Reworking a nanobody against a YcaO domain-containing protein

The target is a YcaO domain-containing protein from Nitrobacteraceae, and the sequence used may be one domain of it: MHRAKKNVEELEAIGLQRLRMRPGCRGVSCLTLTLDDDGEWSLVPYGLGSSDGDLIRRAALAVSHQMHDEFDLIADT

The starting design is a nanobody, with residues numbered straight along the chain: QVQLVETGGGLVQPGGSLRLSCTASGFNFLLNMMTWYRQAPGKQRELVAVIIVRKGYINYTDSVRGRFTISRDNTKNMVYLQMNSLKPEDTAVYYCNVYMSDSWGQGTQVTVSS

Every structure and binding effect described here is computed, not measured, and any of them could be wrong.

Q: Arg54 sits in the nanobody's second binding loop, CDR2. It forms salt bridges with Glu9 and Glu12 on a helix of the target, and a hydrogen bond to the target's Thr32. What happens with the substitution Arg54 to Asn?

A: A large predicted loss, so the starting design remains the template. The modelling finds no placement for this candidate that can be trusted, so there are no new contacts to read. A likely reason is charge: Asn is polar but neutral, and cannot form a salt bridge with either glutamate.

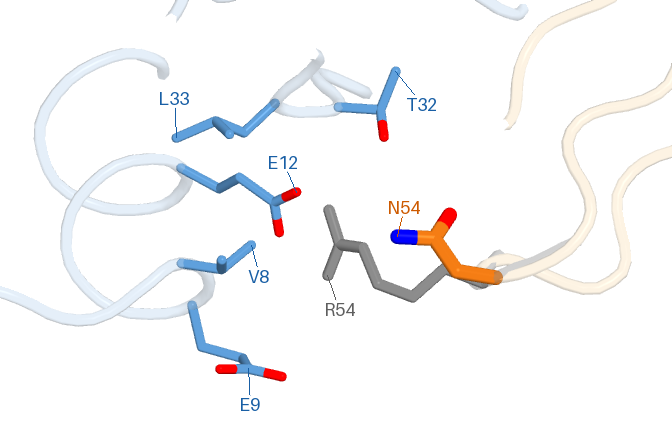
Arg54 to Asn, with the old side chain in gray, the new one in orange and target residues including Glu9, Glu12 and Thr32 in blue. Only one of the repeated predictions is pictured each time, with dashes for its possible hydrogen bonds; the description keeps to bonds found in a majority of the models.

Q: Tyr99, in the third loop (CDR3), packs against the target's Val44, a strand residue. How does Tyr99 to Ile compare?

A: It is predicted to bind about as well as the template, which stays unchanged. Ile99 loses the packing on Val44 and makes only slight contact with the target's Thr34. Elsewhere, the binder's Asn28 now packs on the target's Leu35, and Leu31 pairs with Leu35 backbone to backbone. Those gains may offset the lost packing, though the contacts cannot prove it.

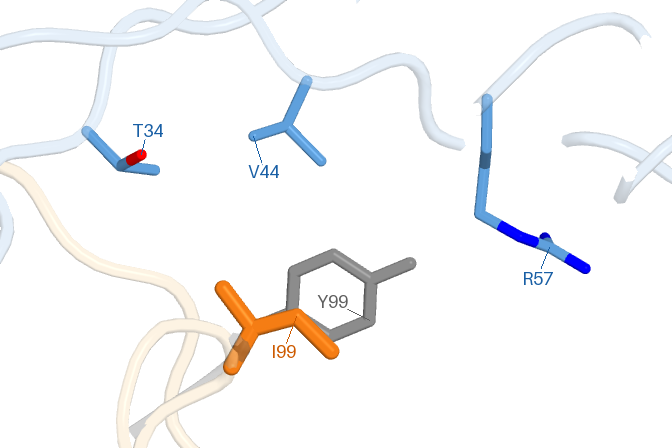
Tyr99 to Ile, shown with target residues Thr34, Val44 and Arg57.

Q: Ile52 in CDR2 packs on the target's Tyr46. Val is the same kind of side chain, one carbon smaller. What does Ile52 to Val do?

A: This brings a predicted gain, and the candidate becomes the new template. Val52 keeps the packing on Tyr46 and adds Thr32. The binder's Asn28 and Leu31 also pick up the Leu35 contacts seen with the previous candidate, while Arg54 loses its hydrogen bond to Thr32. Since those Leu35 contacts came with no gain last time, they probably aren't the whole explanation; the smaller side chain may simply fit better here.

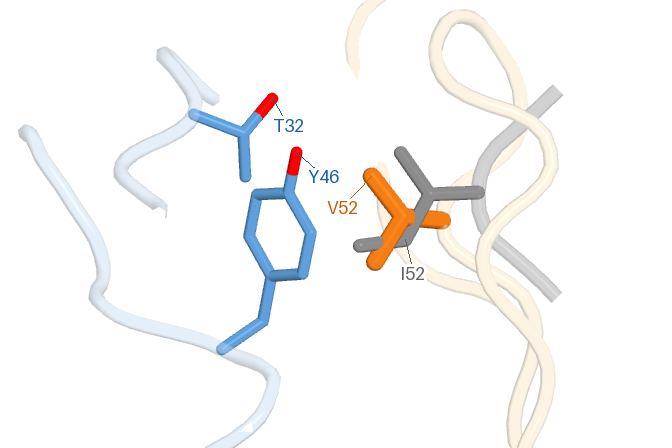
Ile52 to Val, shown with target residues Thr32 and Tyr46.

Q: Lys55, also in CDR2, forms a salt bridge with the target's Glu12 and packs on Thr32 and Tyr46. What if the charge goes, with Lys55 to Ile?

A: Predicted binding is much the same, and the template keeps its Lys. Ile55 gives up the salt bridge and the Thr32 contact but still packs on Tyr46. Greasy contact with that aromatic ring may make up for the missing charge.

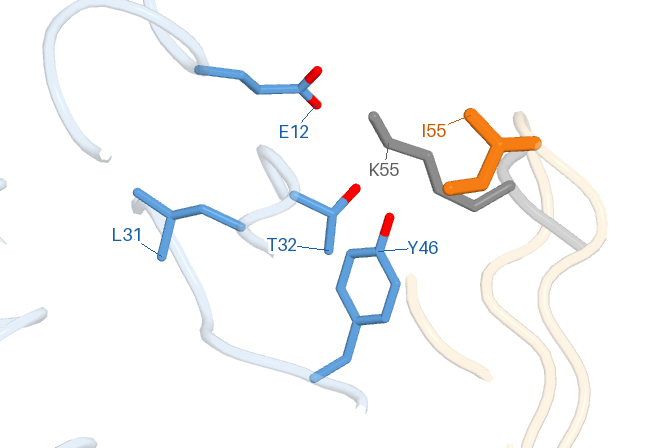
Lys55 to Ile, shown with target residues Glu12, Leu31, Thr32 and Tyr46.

Q: Back to Arg54, which in the current template is modelled with a salt bridge to the target's Glu12. Could a large aromatic side chain serve instead, with Arg54 to Phe?

A: The candidate is predicted to bind far more weakly, and the template stands. Once more, no reliable placement emerges. Phe has bulk but neither charge nor polarity, so it has nothing to pair with an acidic residue, which probably accounts for the loss.

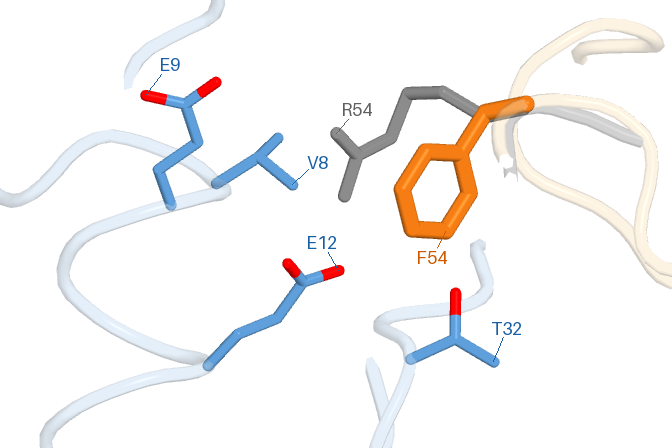
Arg54 to Phe, with the variant laid onto the earlier design's pose, near target residues Glu9, Glu12 and Thr32.

Q: His can hydrogen-bond and sometimes carries a positive charge. Is Arg54 to His close enough to the original?

A: Not by this prediction: it is a clear loss, though smaller than with Asn or Phe, and the template is kept. His54 replaces the salt bridge to the target's Glu12 with a hydrogen bond. His is mostly neutral at physiological pH, so its hold on a glutamate is likely weaker than that of Arg.

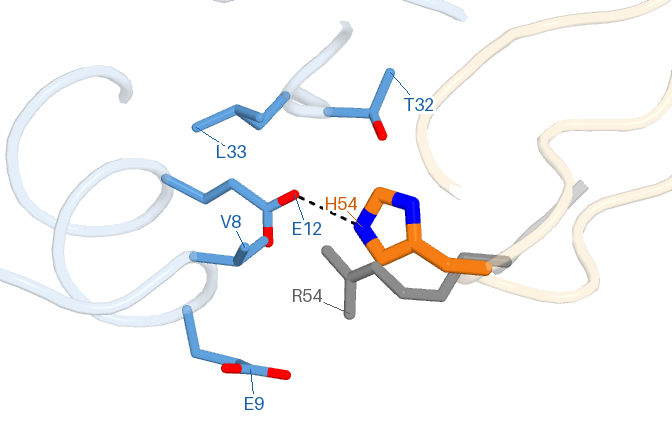
Arg54 to His, shown with target residues including Glu9, Glu12 and Thr32.

Q: Asn32 in the first loop, CDR1, uses its side chain to hydrogen-bond to the backbone of the target's Leu35. What follows from Asn32 to His?

A: The candidate is predicted to bind more weakly, so Asn32 stays in the template. His32 packs on Leu35 but no longer makes the hydrogen bond, and Asn28 loses its own packing there. The binder's Ser101 and the backbone of Asp102 gain hydrogen bonds to the target's Asp37, apparently without making up the difference. The lost Asn32 bond is a plausible cause.

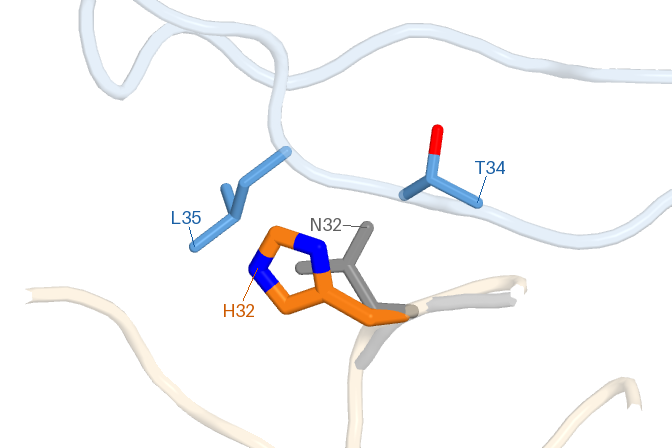
Asn32 to His, shown with target residues Thr34 and Leu35.

Q: Tyr57, near the end of CDR2, packs on the target's Tyr46 and the neighbouring loop residue Gly47. What does a long, charged side chain do there, in Tyr57 to Arg?

A: It brings a large predicted loss, and the template is unchanged. The model cannot settle on a dependable position for the candidate. Arg lacks the aromatic ring that Tyr lays against this patch, and that may be what costs it.

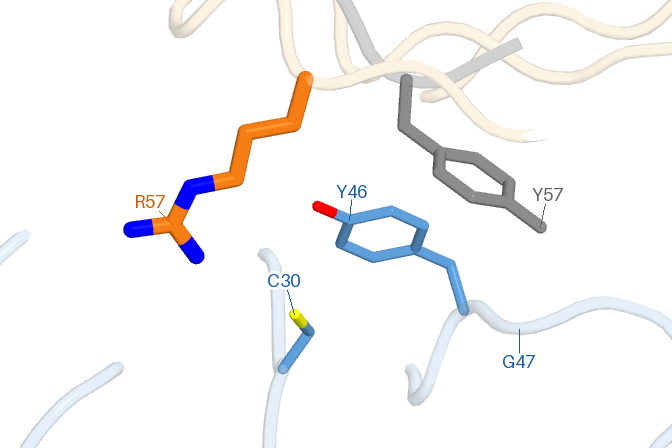
Tyr57 to Arg, shown with target residues Cys30, Tyr46 and Gly47.

Q: Met33 in CDR1 packs on the target's Val44. How does a stiffer, branched hydrophobic residue do, with Met33 to Ile?

A: The candidate is predicted to bind more tightly and becomes the template, now carrying both Val52 and Ile33. Ile33 still packs on Val44 and also reaches Thr32 and Thr34 on the target's strands. That broader hydrophobic contact is a reasonable explanation for the gain.

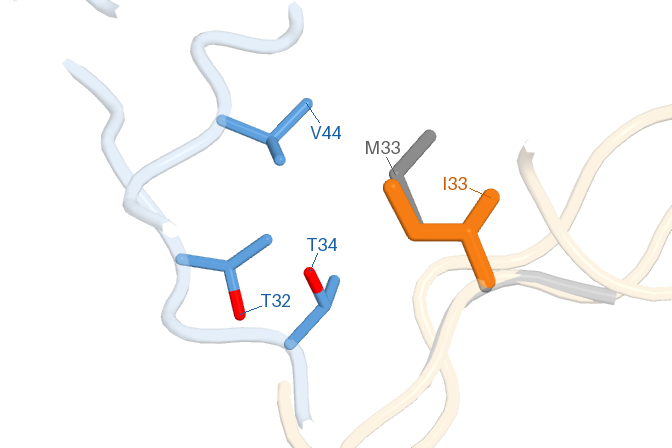
Met33 to Ile, shown with target residues Thr32, Thr34 and Val44.

Q: In this template, Arg54 is modelled with salt bridges to both Glu9 and Glu12 of the target. Can a long, flexible, uncharged side chain take over, with Arg54 to Met?

A: The prediction is a severe loss, and Arg54 remains. As with Asn and Phe, the model offers no trustworthy placement. Met is long but has no charge, which suggests that length alone does not satisfy this acidic site.

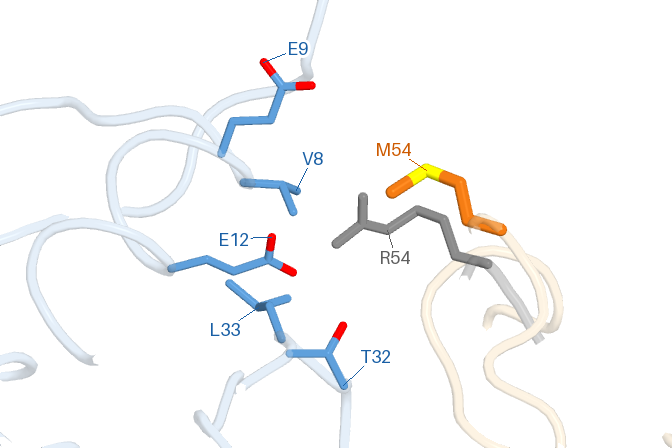
Arg54 to Met, shown with target residues including Glu9, Glu12 and Thr32.

Q: Met100 lies in CDR3 and has no steady contact with the target. What happens when its side chain is removed altogether, by Met100 to Gly?

A: Almost nothing, by prediction: binding is about level, and the template keeps Met100. Gly100 makes no steady contact either. With nothing at the interface to lose, a flat result is unsurprising.

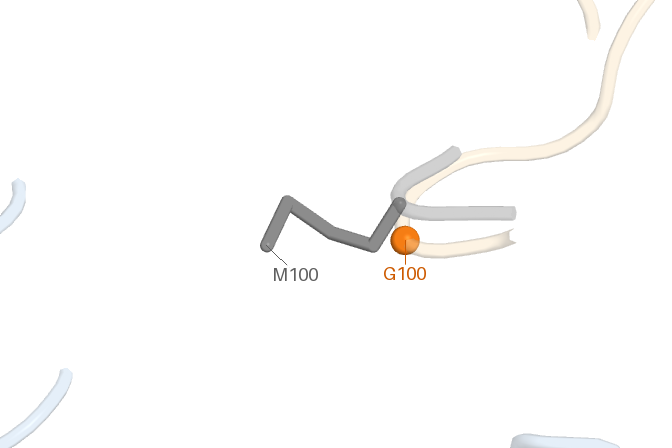
Met100 to Gly, with no target residue close enough to be drawn.

Q: Tyr is aromatic like Phe but also has a hydroxyl that can hydrogen-bond. Does that help at the acidic site, with Arg54 to Tyr?

A: The candidate is predicted to bind much more weakly, and the template holds. No pose can be relied on here either. A neutral hydroxyl seems a poor stand-in for the positive charge facing the target's Glu9 and Glu12.

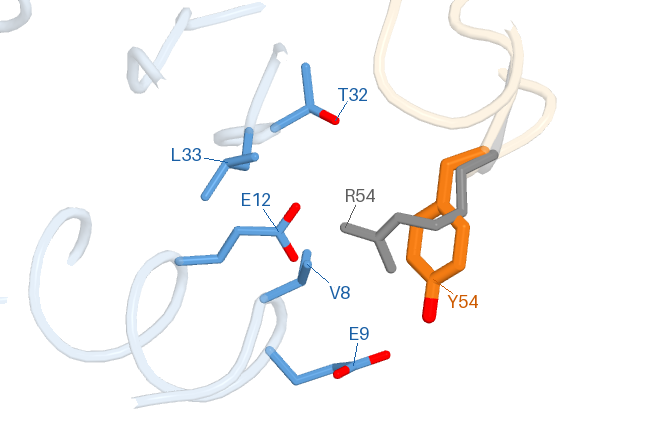
Arg54 to Tyr, with the variant laid onto the earlier design's pose, near target residues including Glu9, Glu12 and Thr32.

Q: What if Tyr57 gives way to something small and polar, in Tyr57 to Asn?

A: There is a predicted loss, less severe than with Arg, and Tyr57 stays in the template. Asn57 still packs on the target's Tyr46 but loses Gly47. The binder's Lys55 gains a hydrogen bond to the backbone of the target's Leu31, which does not appear to compensate. The smaller, non-aromatic side chain probably covers less of the patch.

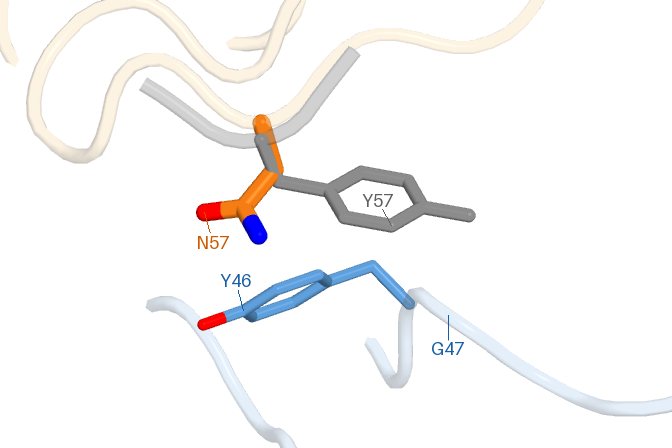
Tyr57 to Asn, shown with target residues Tyr46 and Gly47.

Q: Leu31 in CDR1 packs on the target's Val8 and Leu35, and its backbone bonds to that of Leu35. How does Leu31 to Tyr fare?

A: Predicted binding barely shifts, and the template keeps Leu31. Tyr31 holds every one of those contacts, while the binder's Arg54 loses its salt bridge with Glu9. Tyr can pack on hydrophobic neighbours much as Leu does, which fits the level result.

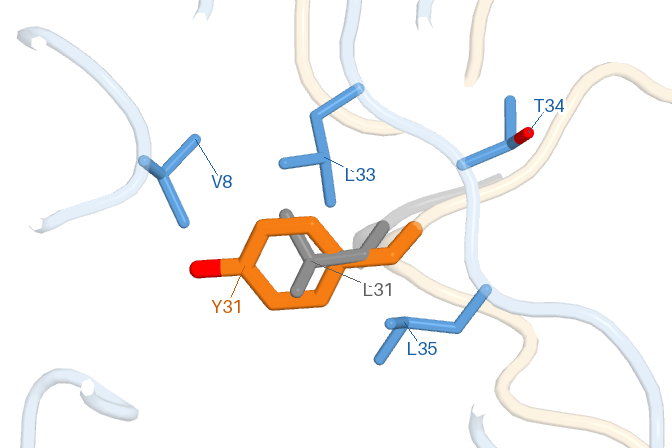
Leu31 to Tyr, shown with target residues Val8, Leu33, Thr34 and Leu35.

Q: Lys55 tolerated Ile in an earlier template. What about a ring that can still hydrogen-bond, in Lys55 to His?

A: The outcome is predicted to be about even, so Lys55 is retained. His55 swaps the salt bridge with the target's Glu12 for a hydrogen bond and keeps its packing on Thr32 and Tyr46. Nearby, Arg54 now packs on Val8 and loses its bridge to Glu9. The preserved packing may be what keeps the candidate level.

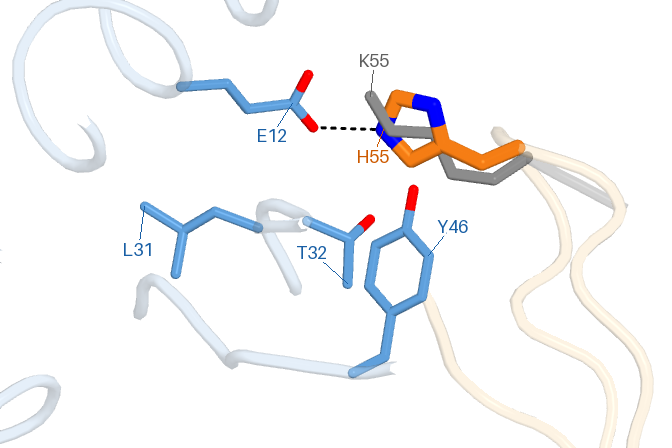
Lys55 to His, shown with target residues Glu12, Leu31, Thr32 and Tyr46.

Q: Tyr57 has now been compared with Arg and Asn. What about a larger aromatic side chain, with Tyr57 to Trp?

A: It is predicted to match the template, which therefore does not change. Trp57 packs on the target's Tyr46 and Gly47, just as Tyr57 does. Keeping an aromatic ring seems to be enough to keep the contact.

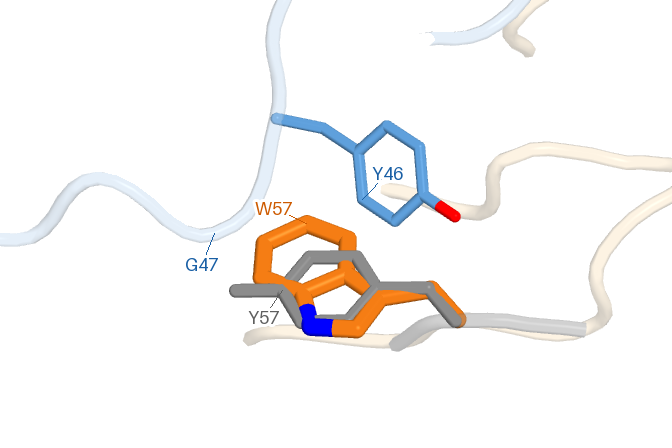
Tyr57 to Trp, shown with target residues Tyr46 and Gly47.

The best design overall is therefore the template with two substitutions, Ile52 to Val and Met33 to Ile. It is predicted to bind far more tightly than the starting design, with moderate confidence in the modelled interface: QVQLVETGGGLVQPGGSLRLSCTASGFNFLLNIMTWYRQAPGKQRELVAVIVVRKGYINYTDSVRGRFTISRDNTKNMVYLQMNSLKPEDTAVYYCNVYMSDSWGQGTQVTVSS

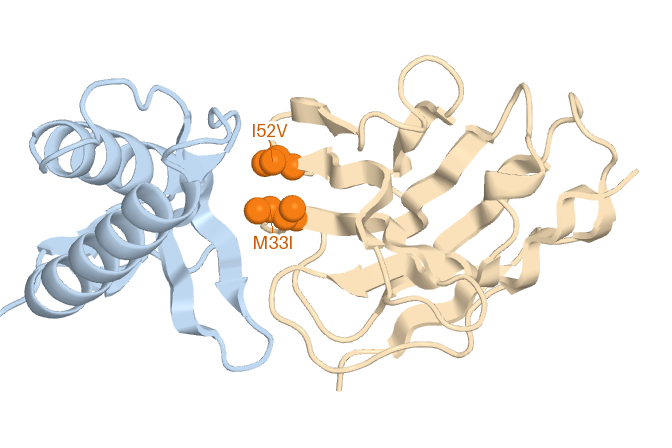
The whole final complex, with the target in pale blue, the binder in pale orange and the side chains that differ from the start as orange spheres.

What does this target want from a binder? Above all, the predictions favor Arg at position 54, facing the acidic helix residues Glu9 and Glu12. Every neutral replacement tried there is predicted to be far worse, and His is worse too. The contact with Glu12 is the steadier of the two; the one with Glu9 comes and goes between models without a clear effect.

Position 57 calls for an aromatic side chain against Tyr46 and Gly47. Tyr and Trp look equivalent, while Asn and especially Arg are best avoided. Against the target's strands, compact branched hydrophobics are favored: Val at 52 and Ile at 33. Asn at 32, with its hydrogen bond to the backbone of Leu35, looks worth keeping, though only His was tried in its place.

Other positions are more forgiving. Position 55 accepts Lys, Ile or His, so its salt bridge seems dispensable as long as packing on Tyr46 remains. Leu or Tyr serves at 31, and Tyr or Ile at 99. Position 100 touches nothing steadily, and losing its side chain changes little in the prediction.